Client: The target is a MerR family DNA-binding transcriptional regulator from Succinivibrionaceae.

Target sequence: MNKIISIGQAAKLLGVHVQTIRNWEKSGKLKPDSISPGGTRRYNLEHILQLSGKEIPVQSDNRYTVA

Starting antibody Fv, numbered sequentially along each chain: VH: QVQLQESGPGLVKPSETLSLTCTVSGGSVSSGGSNWGWIRQPPGKGLEWIGSIILLEFTFYNPSLKSRVTISVDTSKNQFSLKMNSMTAADTAVYYCARIGPKYIPETGYLVHNLFDYWGQGTLVTVSS VL: QSALTQPPSVSGAPGQRVAISCTGSSANIGAGYNVHWYQQLPRTAPKLLIYGNKYRPSGVPDRFSGSQSGTSASLVITGLQPEDEADYFCQSVGNNPFLLVFGTGTKVTVL

In silico complex, binder last:
């Protein structure tokens, strides 16, 4: 059964900021499984869980965590 | 510091349903990135993963137990629970709840997942007539 | 579901080195999924000992080390001490990365 999750849910599961997932899309490290006509990114839960089974770089980056 | 405590009956009759609750303190069951699991250990034997709840809603179960197991979360009580139907003597074990974290690696700046970084003390459940 | 295979027991005298293997498959350890290790002292809950193949949580002495190669992982205890007498379990994914699996467990005896 394929479950689709949002970019916010993917970020929460991976323990990263949403911007990190956006940066991964730009670099080709992680792409959404689909994009709606309105631009909403959708991810397959199983693909995110596969990624979580390995080491995941965290951008320790004040640009993303300091307001 | 996150702490977990199992509660429920220590004795269950054969064919009945086990119901256990894990109370989370020192943190929130809803905290981002955290997932929750149940593990059991028959006396003198090894650890067996029962199942996990991910993002407060997606459940994954050990295939050998899948038909009998339900894991759920009650965020208003800061708890998650295990129900296991049709108990038999083979289900006699210590039952643990645990947090499935991500965990930060200070040396590298990477995260790792799918590990149990906080455990309850365990509760013995005996299945006996 | 395939368990990760560990020797049932290992032993050593105080000060010696012991090693515990954890053998998986190409679908789990061999695919690069992390291995974690737990220490279970008598009559206590397990405690995270090594995570991400080789990293120690705060408070775990550096005489405990982990490594991974091929389809197997290893936990090494150097300078063995009486308090290291415990059960040790590895843990990773099974043949399905959504399903978690423990190793069969190893009793360490200090002679």
């Amino acid at each position: 059964m394929n479950k689709i999750i949002s970019i916010g849910q993917a970020a929460k599961l991976l323990g990263v900021h949403v911007q990190t997932i956006r940066n991964w899309e730009k670099s080709g490290k992680l792409k959404p499984d689909s994009i709606s006509p309105g631009g909403t990114r959708r991810y397959n839960l199983e693909h995110i869980l596969q990624l979580s089974g390995k080491e995941i770089p965290v951008q320790s980056d004040n640009r993303y965590t300091v307001a | 510091q996150v702490q977990l405590q199992e509660s429920g009956p220590g004795l269950v009759k054969p064919s009945e349903t086990l119901s256990l609750t894990c109370t989370v303190s020192g943190g929130s069951v809803s905290s981002g990135g955290s997932n929750w699991g149940w593990i059991r250990q028959p006396p003198g034997k090894g650890l067996e993963w029962i199942g996990s709840i991910i993002l407060l809603e997606f459940t994954f179960y050990n295939p050998s137990l899948k038909s009998r197991v339900t894991i759920s979360v009650d965020t208003s009580k800061n708890q998650f629970s295990l129900k296991m139907n049709s108990m038999t003597a083979a289900d006699t074990a210590v039952y643990y709840c645990a947090r499935i974290g991500p965990k930060y690696i200070p040396e590298t700046g990477y995260l790792v997942h799918n590990l149990f970084d906080y455990w309850g003390q365990g509760t013995l459940v005996t299945v006996s007539s | 579901q395939s368990a990760l295979t560990q020797p049932p027991s290992v032993s050593g005298a105080p000060g010696q080195r012991v090693a515990i293997s954890c053998t998986g498959s190409s679908a789990n350890i061999g695919a690069g999924y992390n291995v974690h290790w737990y220490q279970q002292l008598p009559r206590t809950a397990p405690k995270l000992l090594i995570y991400g193949n080789k990293y120690r949580p705060s408070g775990v002495p550096d005489r405990f080390s982990g490594s991974q190669s091929g389809t197997s992982a290893s936990l090494v205890i150097t300078g063995l001490q009486p308090e290291d007498e415990a059960d040790y379990f590895c843990q990773s994914v099974g043949n399905n990365p959504f399903l978690l699996v423990f190793g069969t467990g190893t009793k360490v005896t200090v002679l």

Consultant: Every structure and binding outcome here is computed rather than measured.

Client: Does heavy-chain L111I + light-chain F98Y make the binder less effective?

Consultant: No, it is predicted to be more effective, and becomes the working design. In CDR-H3, I111 keeps the backbone hydrogen bond to target I56 but loses leucine's contacts with G15 and V58. In CDR-L3, Y98 meets target E46 and L49, as phenylalanine did. The contacts don't explain the gain, and neither mutation can be credited alone.

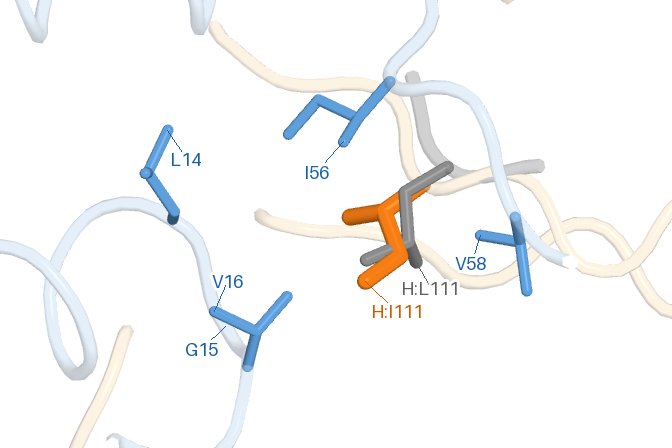
Heavy-chain L111I near target G15, I56 and V58, with the old side chain gray, the new orange and target residues blue. Dashes in these pictures mark polar contacts in a single prediction; the text follows the consensus of the predictions, so the two can differ.

Client: What does heavy-chain P102Y do to target engagement?

Consultant: Predicted engagement strengthens, so the mutation is kept. This CDR-H3 proline had no stable contact, whereas tyrosine reaches target G15, and heavy-chain N114 gains a hydrogen bond to the target's S52 backbone. Removing proline's backbone constraint may let the loop settle better.

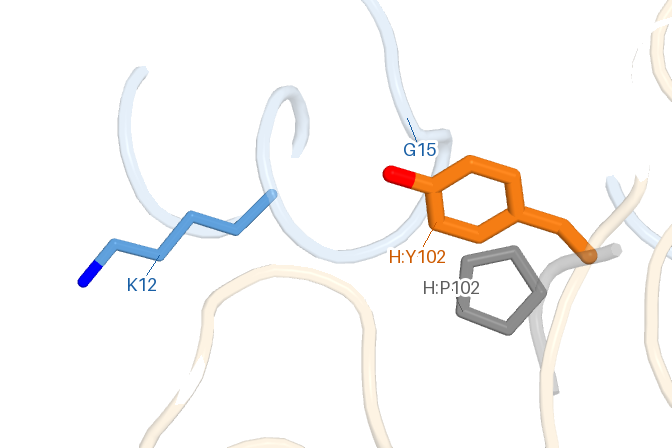
Heavy-chain P102Y with target K12 and G15.

Client: Is heavy-chain Y110S a gain-of-affinity mutation?

Consultant: Yes, predicted affinity improves, and it joins the working design. Tyrosine lay against target E55, I56 and P57. Serine touches only E55 but hydrogen-bonds to it, as heavy-chain T108 now does too. A small hydroxyl side chain may suit that carboxylate better than a bulky ring.

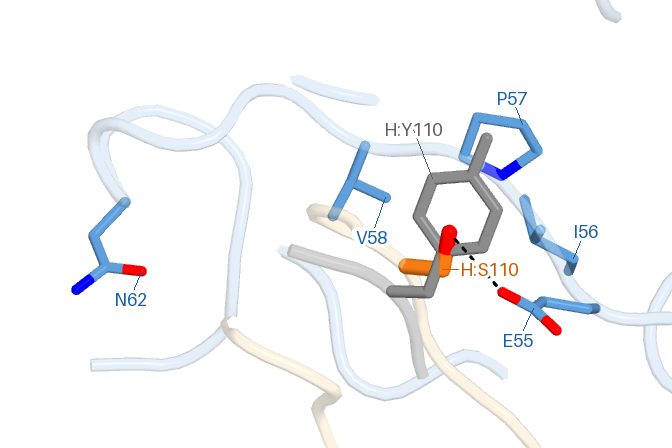
Heavy-chain Y110S with target E55, I56 and P57.

Client: Is light-chain N34L deleterious to binding?

Consultant: No, it is predicted to be neutral, and is not kept. In CDR-L1, leucine loses asparagine's side-chain hydrogen bond to target G53, keeps the backbone bond and the K54 contact, and adds contact with E55. The new packing may offset the lost bond.

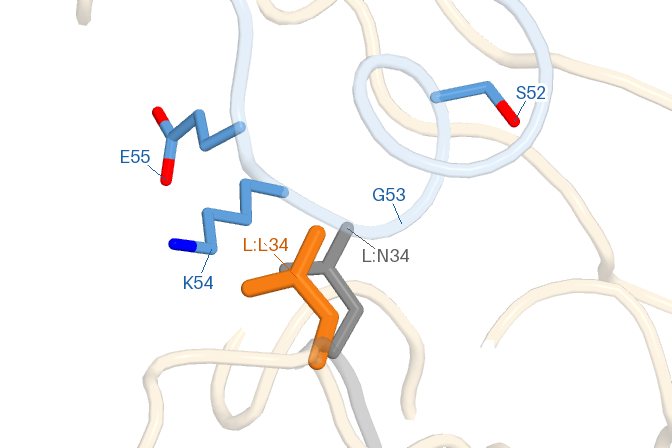
Light-chain N34L with target G53, K54 and E55.

Client: Does heavy-chain Y102L make the binder less effective?

Consultant: No, it is modelled as equally effective, so tyrosine stays. Leucine only grazes target L13, L14 and G15, which suggests that the ring's firmer contact with G15 is dispensable.

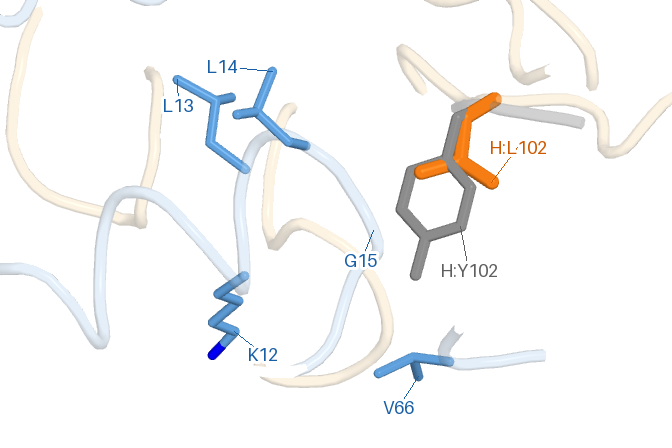
Heavy-chain Y102L with target L13, L14 and G15.

Client: What follows from reverting with heavy-chain Y102P?

Consultant: Weaker predicted engagement, so it is dropped. The contact with target G15 disappears, as does the hydrogen bond from heavy-chain G32 to target K12. Leucine lost that bond too without penalty, so proline's constraint on the loop seems the likelier cause.

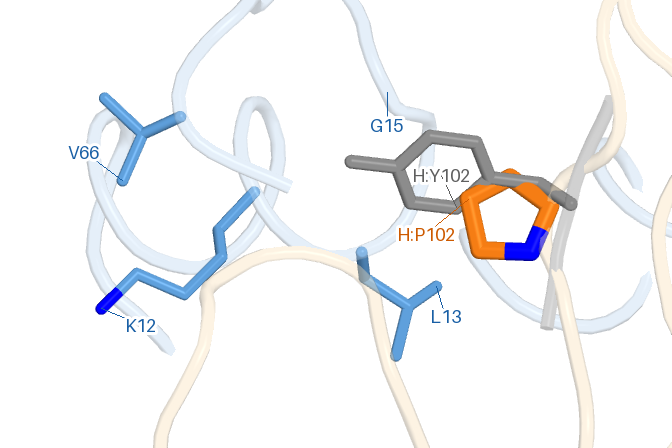
Heavy-chain Y102P with target K12, L13 and G15.

Client: Does heavy-chain L55F + light-chain G32A gain affinity?

Consultant: No, predicted affinity falls sharply, and the pair is discarded. In CDR-H2, leucine nestled among target I5, Q9, K12 and L13; phenylalanine retains only Q9 and K12. Heavy-chain S30, G32 and S34 also lose their hydrogen bonds to K12. Light-chain A32, like glycine, just brushes target G53 and K54. The ring may fit poorly, or alanine may strain CDR-L1, but the two can't be separated.

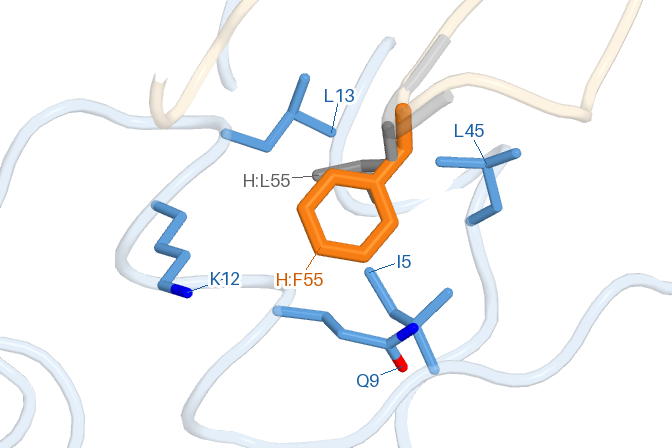
Heavy-chain L55F with target I5, Q9, K12 and L13.

Client: Is heavy-chain F58M + light-chain G32V deleterious?

Consultant: Yes, severely so in the prediction, and the working design stands. The binder shifts on the target. In CDR-H2, methionine keeps phenylalanine's contacts with target I5 and L45 but loses K3, while light-chain V32 has no lasting contact. This pair and the previous one both replace light-chain G32, so that loop may need glycine's flexibility, though the heavy-chain mutations could equally be responsible.

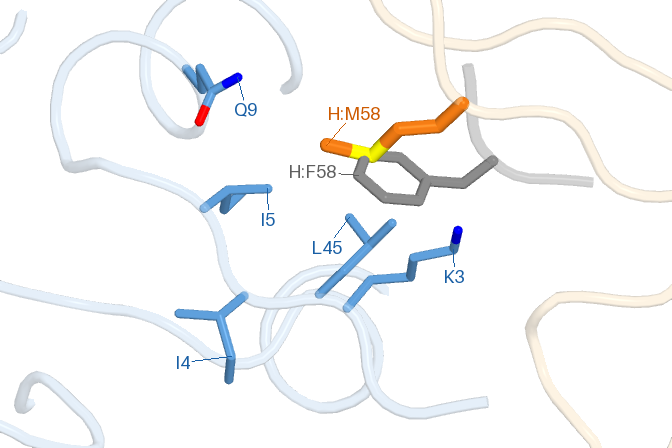
Heavy-chain F58M with target K3, I5 and L45.

Client: Does heavy-chain G33D make the binder less effective?

Consultant: No, predicted binding is about equal, and it is not adopted. This CDR-H1 glycine skimmed target K12; aspartate touches target V66 instead. Heavy-chain S30, G32 and S34 lose their hydrogen bonds to K12, so those bonds appear replaceable.

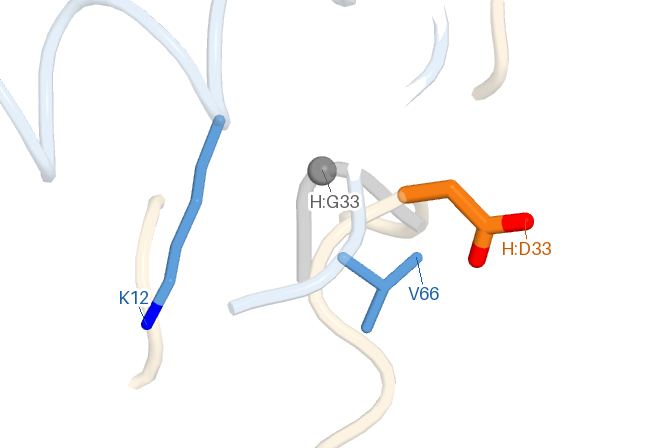
Heavy-chain G33D with target K12 and V66.

Client: What should I expect from heavy-chain G33P?

Consultant: Probably no change in predicted engagement, so glycine stays. Proline makes only glancing contact with target K12 and L13. The position seems peripheral enough to accept either charge or rigidity.

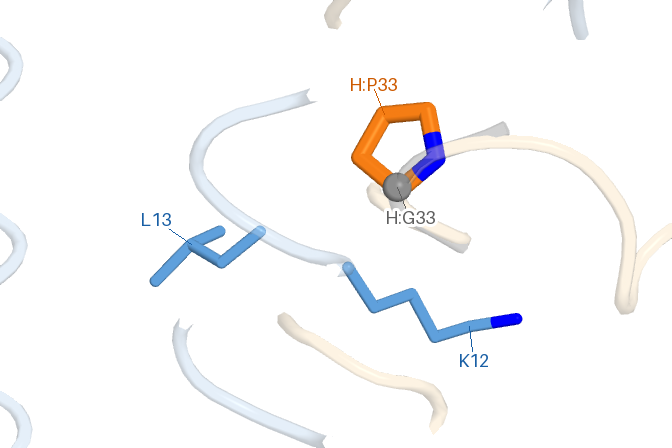
Heavy-chain G33P with target K12 and L13.

Client: Does heavy-chain Y102F + light-chain A31T raise affinity?

Consultant: No, computed affinity is about unchanged, and neither is kept. Phenylalanine still rests against target G15, suggesting that tyrosine's hydroxyl is unnecessary. Light-chain T31 retains alanine's hydrogen bond to target K54, which comes from the backbone and needs no particular side chain.

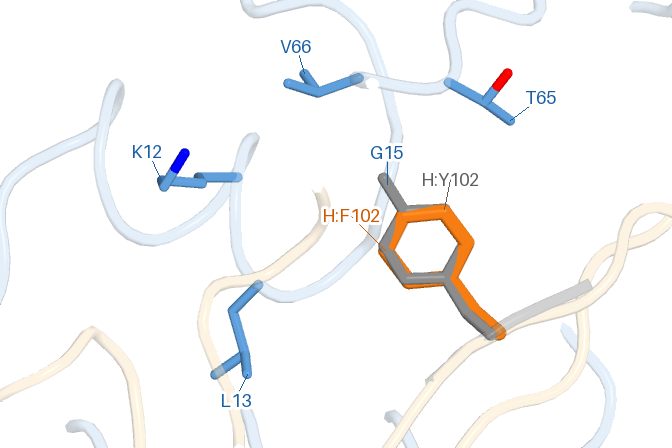
Heavy-chain Y102F with target G15 and its neighbours K12 and L13.

Client: Is the reversion heavy-chain I111L deleterious?

Consultant: No, it is modelled as neutral, and isoleucine stays. Leucine trades contact with target G15 for V58 and preserves the backbone bond to I56. This hints that light-chain F98Y drove the first mutant's gain, although the surrounding loop has changed since then.

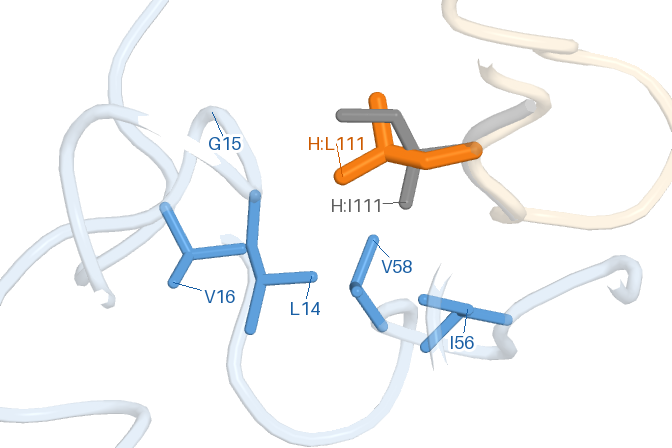
Heavy-chain I111L with target G15, I56 and V58.

Client: Does heavy-chain N114T weaken binding?

Consultant: No, predicted binding holds level, and asparagine is retained. It hydrogen-bonded to the backbone and side chain of target S52, which the shorter threonine scarcely reaches. Light-chain Y33 gains a hydrogen bond to target Q50, perhaps compensating.

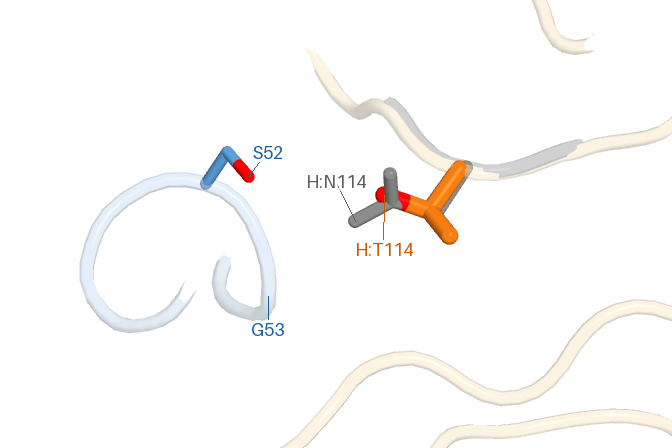
Heavy-chain N114T with target S52 and G53.

Client: How does heavy-chain T108H affect engagement?

Consultant: Little change is predicted, so it is set aside. Histidine gives up threonine's hydrogen bond to target E55, and heavy-chain I105 loses touch with E55 too. That glutamate may be adequately served by its remaining partners, including heavy-chain S110.

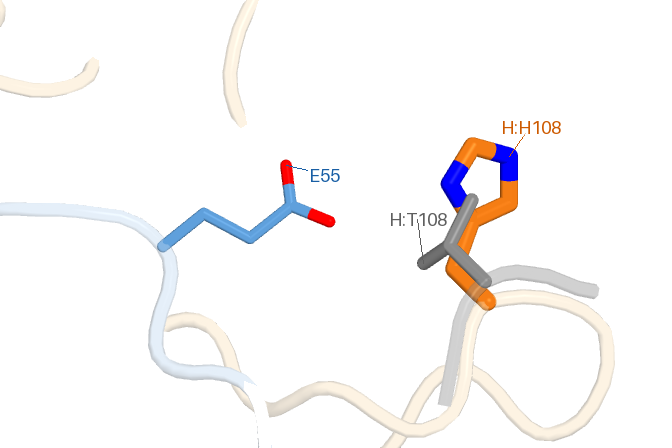
Heavy-chain T108H with target E55.

Client: Is heavy-chain G109Y a gain-of-affinity mutation?

Consultant: No, predicted affinity stays about the same, and glycine remains. Tyrosine preserves the backbone hydrogen bond to target V58 and adds contact with S60, while heavy-chain I105 loses target E55. There seems to be room for a ring, but little reward.

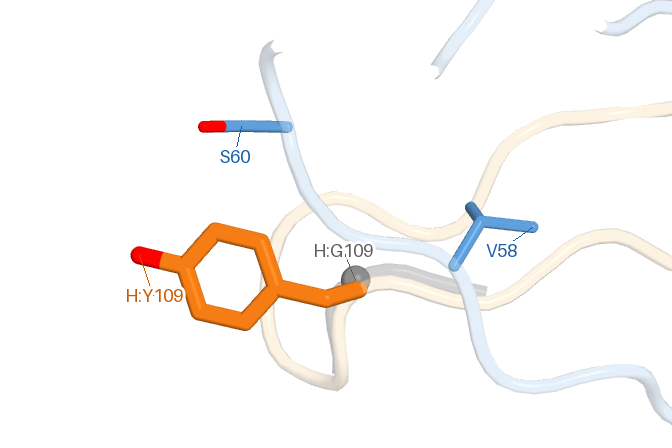
Heavy-chain G109Y with target V58 and S60.

Client: Is light-chain Y33L + light-chain Y55L deleterious?

Consultant: No, the pair is predicted to be neutral, and is not carried forward. L33 covers target G53 and K54 as tyrosine did. In CDR-L2, L55 loses tyrosine's hydrogen bond and packing with target E55. Neither ring appears essential.

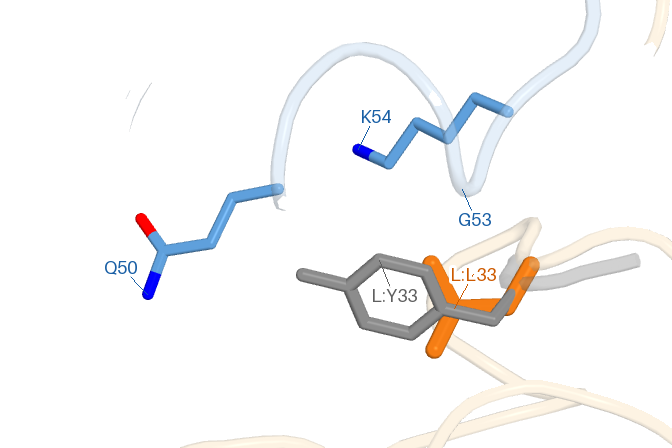
Light-chain Y33L with target Q50, G53 and K54.

Client: Which design is best overall?

Consultant: The third mutant, carrying heavy-chain P102Y + Y110S + L111I and light-chain F98Y. It is predicted to bind far better than the start, with a confidently modelled interface.

Its sequence: VH: QVQLQESGPGLVKPSETLSLTCTVSGGSVSSGGSNWGWIRQPPGKGLEWIGSIILLEFTFYNPSLKSRVTISVDTSKNQFSLKMNSMTAADTAVYYCARIGYKYIPETGSIVHNLFDYWGQGTLVTVSS VL: QSALTQPPSVSGAPGQRVAISCTGSSANIGAGYNVHWYQQLPRTAPKLLIYGNKYRPSGVPDRFSGSQSGTSASLVITGLQPEDEADYFCQSVGNNPYLLVFGTGTKVTVL

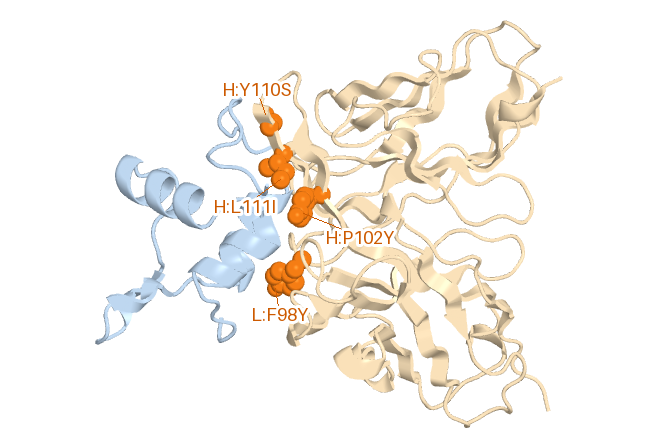
The final complex, with the target pale blue, the binder pale orange and side chains that differ from the start as orange spheres.

Client: What does this target want from a binder?

Consultant: The predictions favor hydrophobic side chains over target I5, L13, L45 and L49, supplied by heavy-chain L55, F58 and F60 and light-chain Y98. Along the target's G53 to V58 stretch, they favor backbone hydrogen bonds from heavy-chain 109 and 111 and light-chain 31 and 34, each of which tolerates another side chain. Heavy-chain H113 bridges target L14, S52 and I56, though no mutant tests it.

Beside target E55, a small hydrogen-bonding serine at heavy-chain 110 is favored over tyrosine. Heavy-chain 102 accepts tyrosine, phenylalanine or leucine, and 111 either isoleucine or leucine. The side-chain hydrogen bonds of heavy-chain T108 and N114 each look expendable.

The predictions argue against proline at heavy-chain 102, and against pairing a larger residue at light-chain G32 with heavy-chain L55F or F58M. Until those mutations are separated, the cautious choice is to keep light-chain G32 and heavy-chain L55 and F58.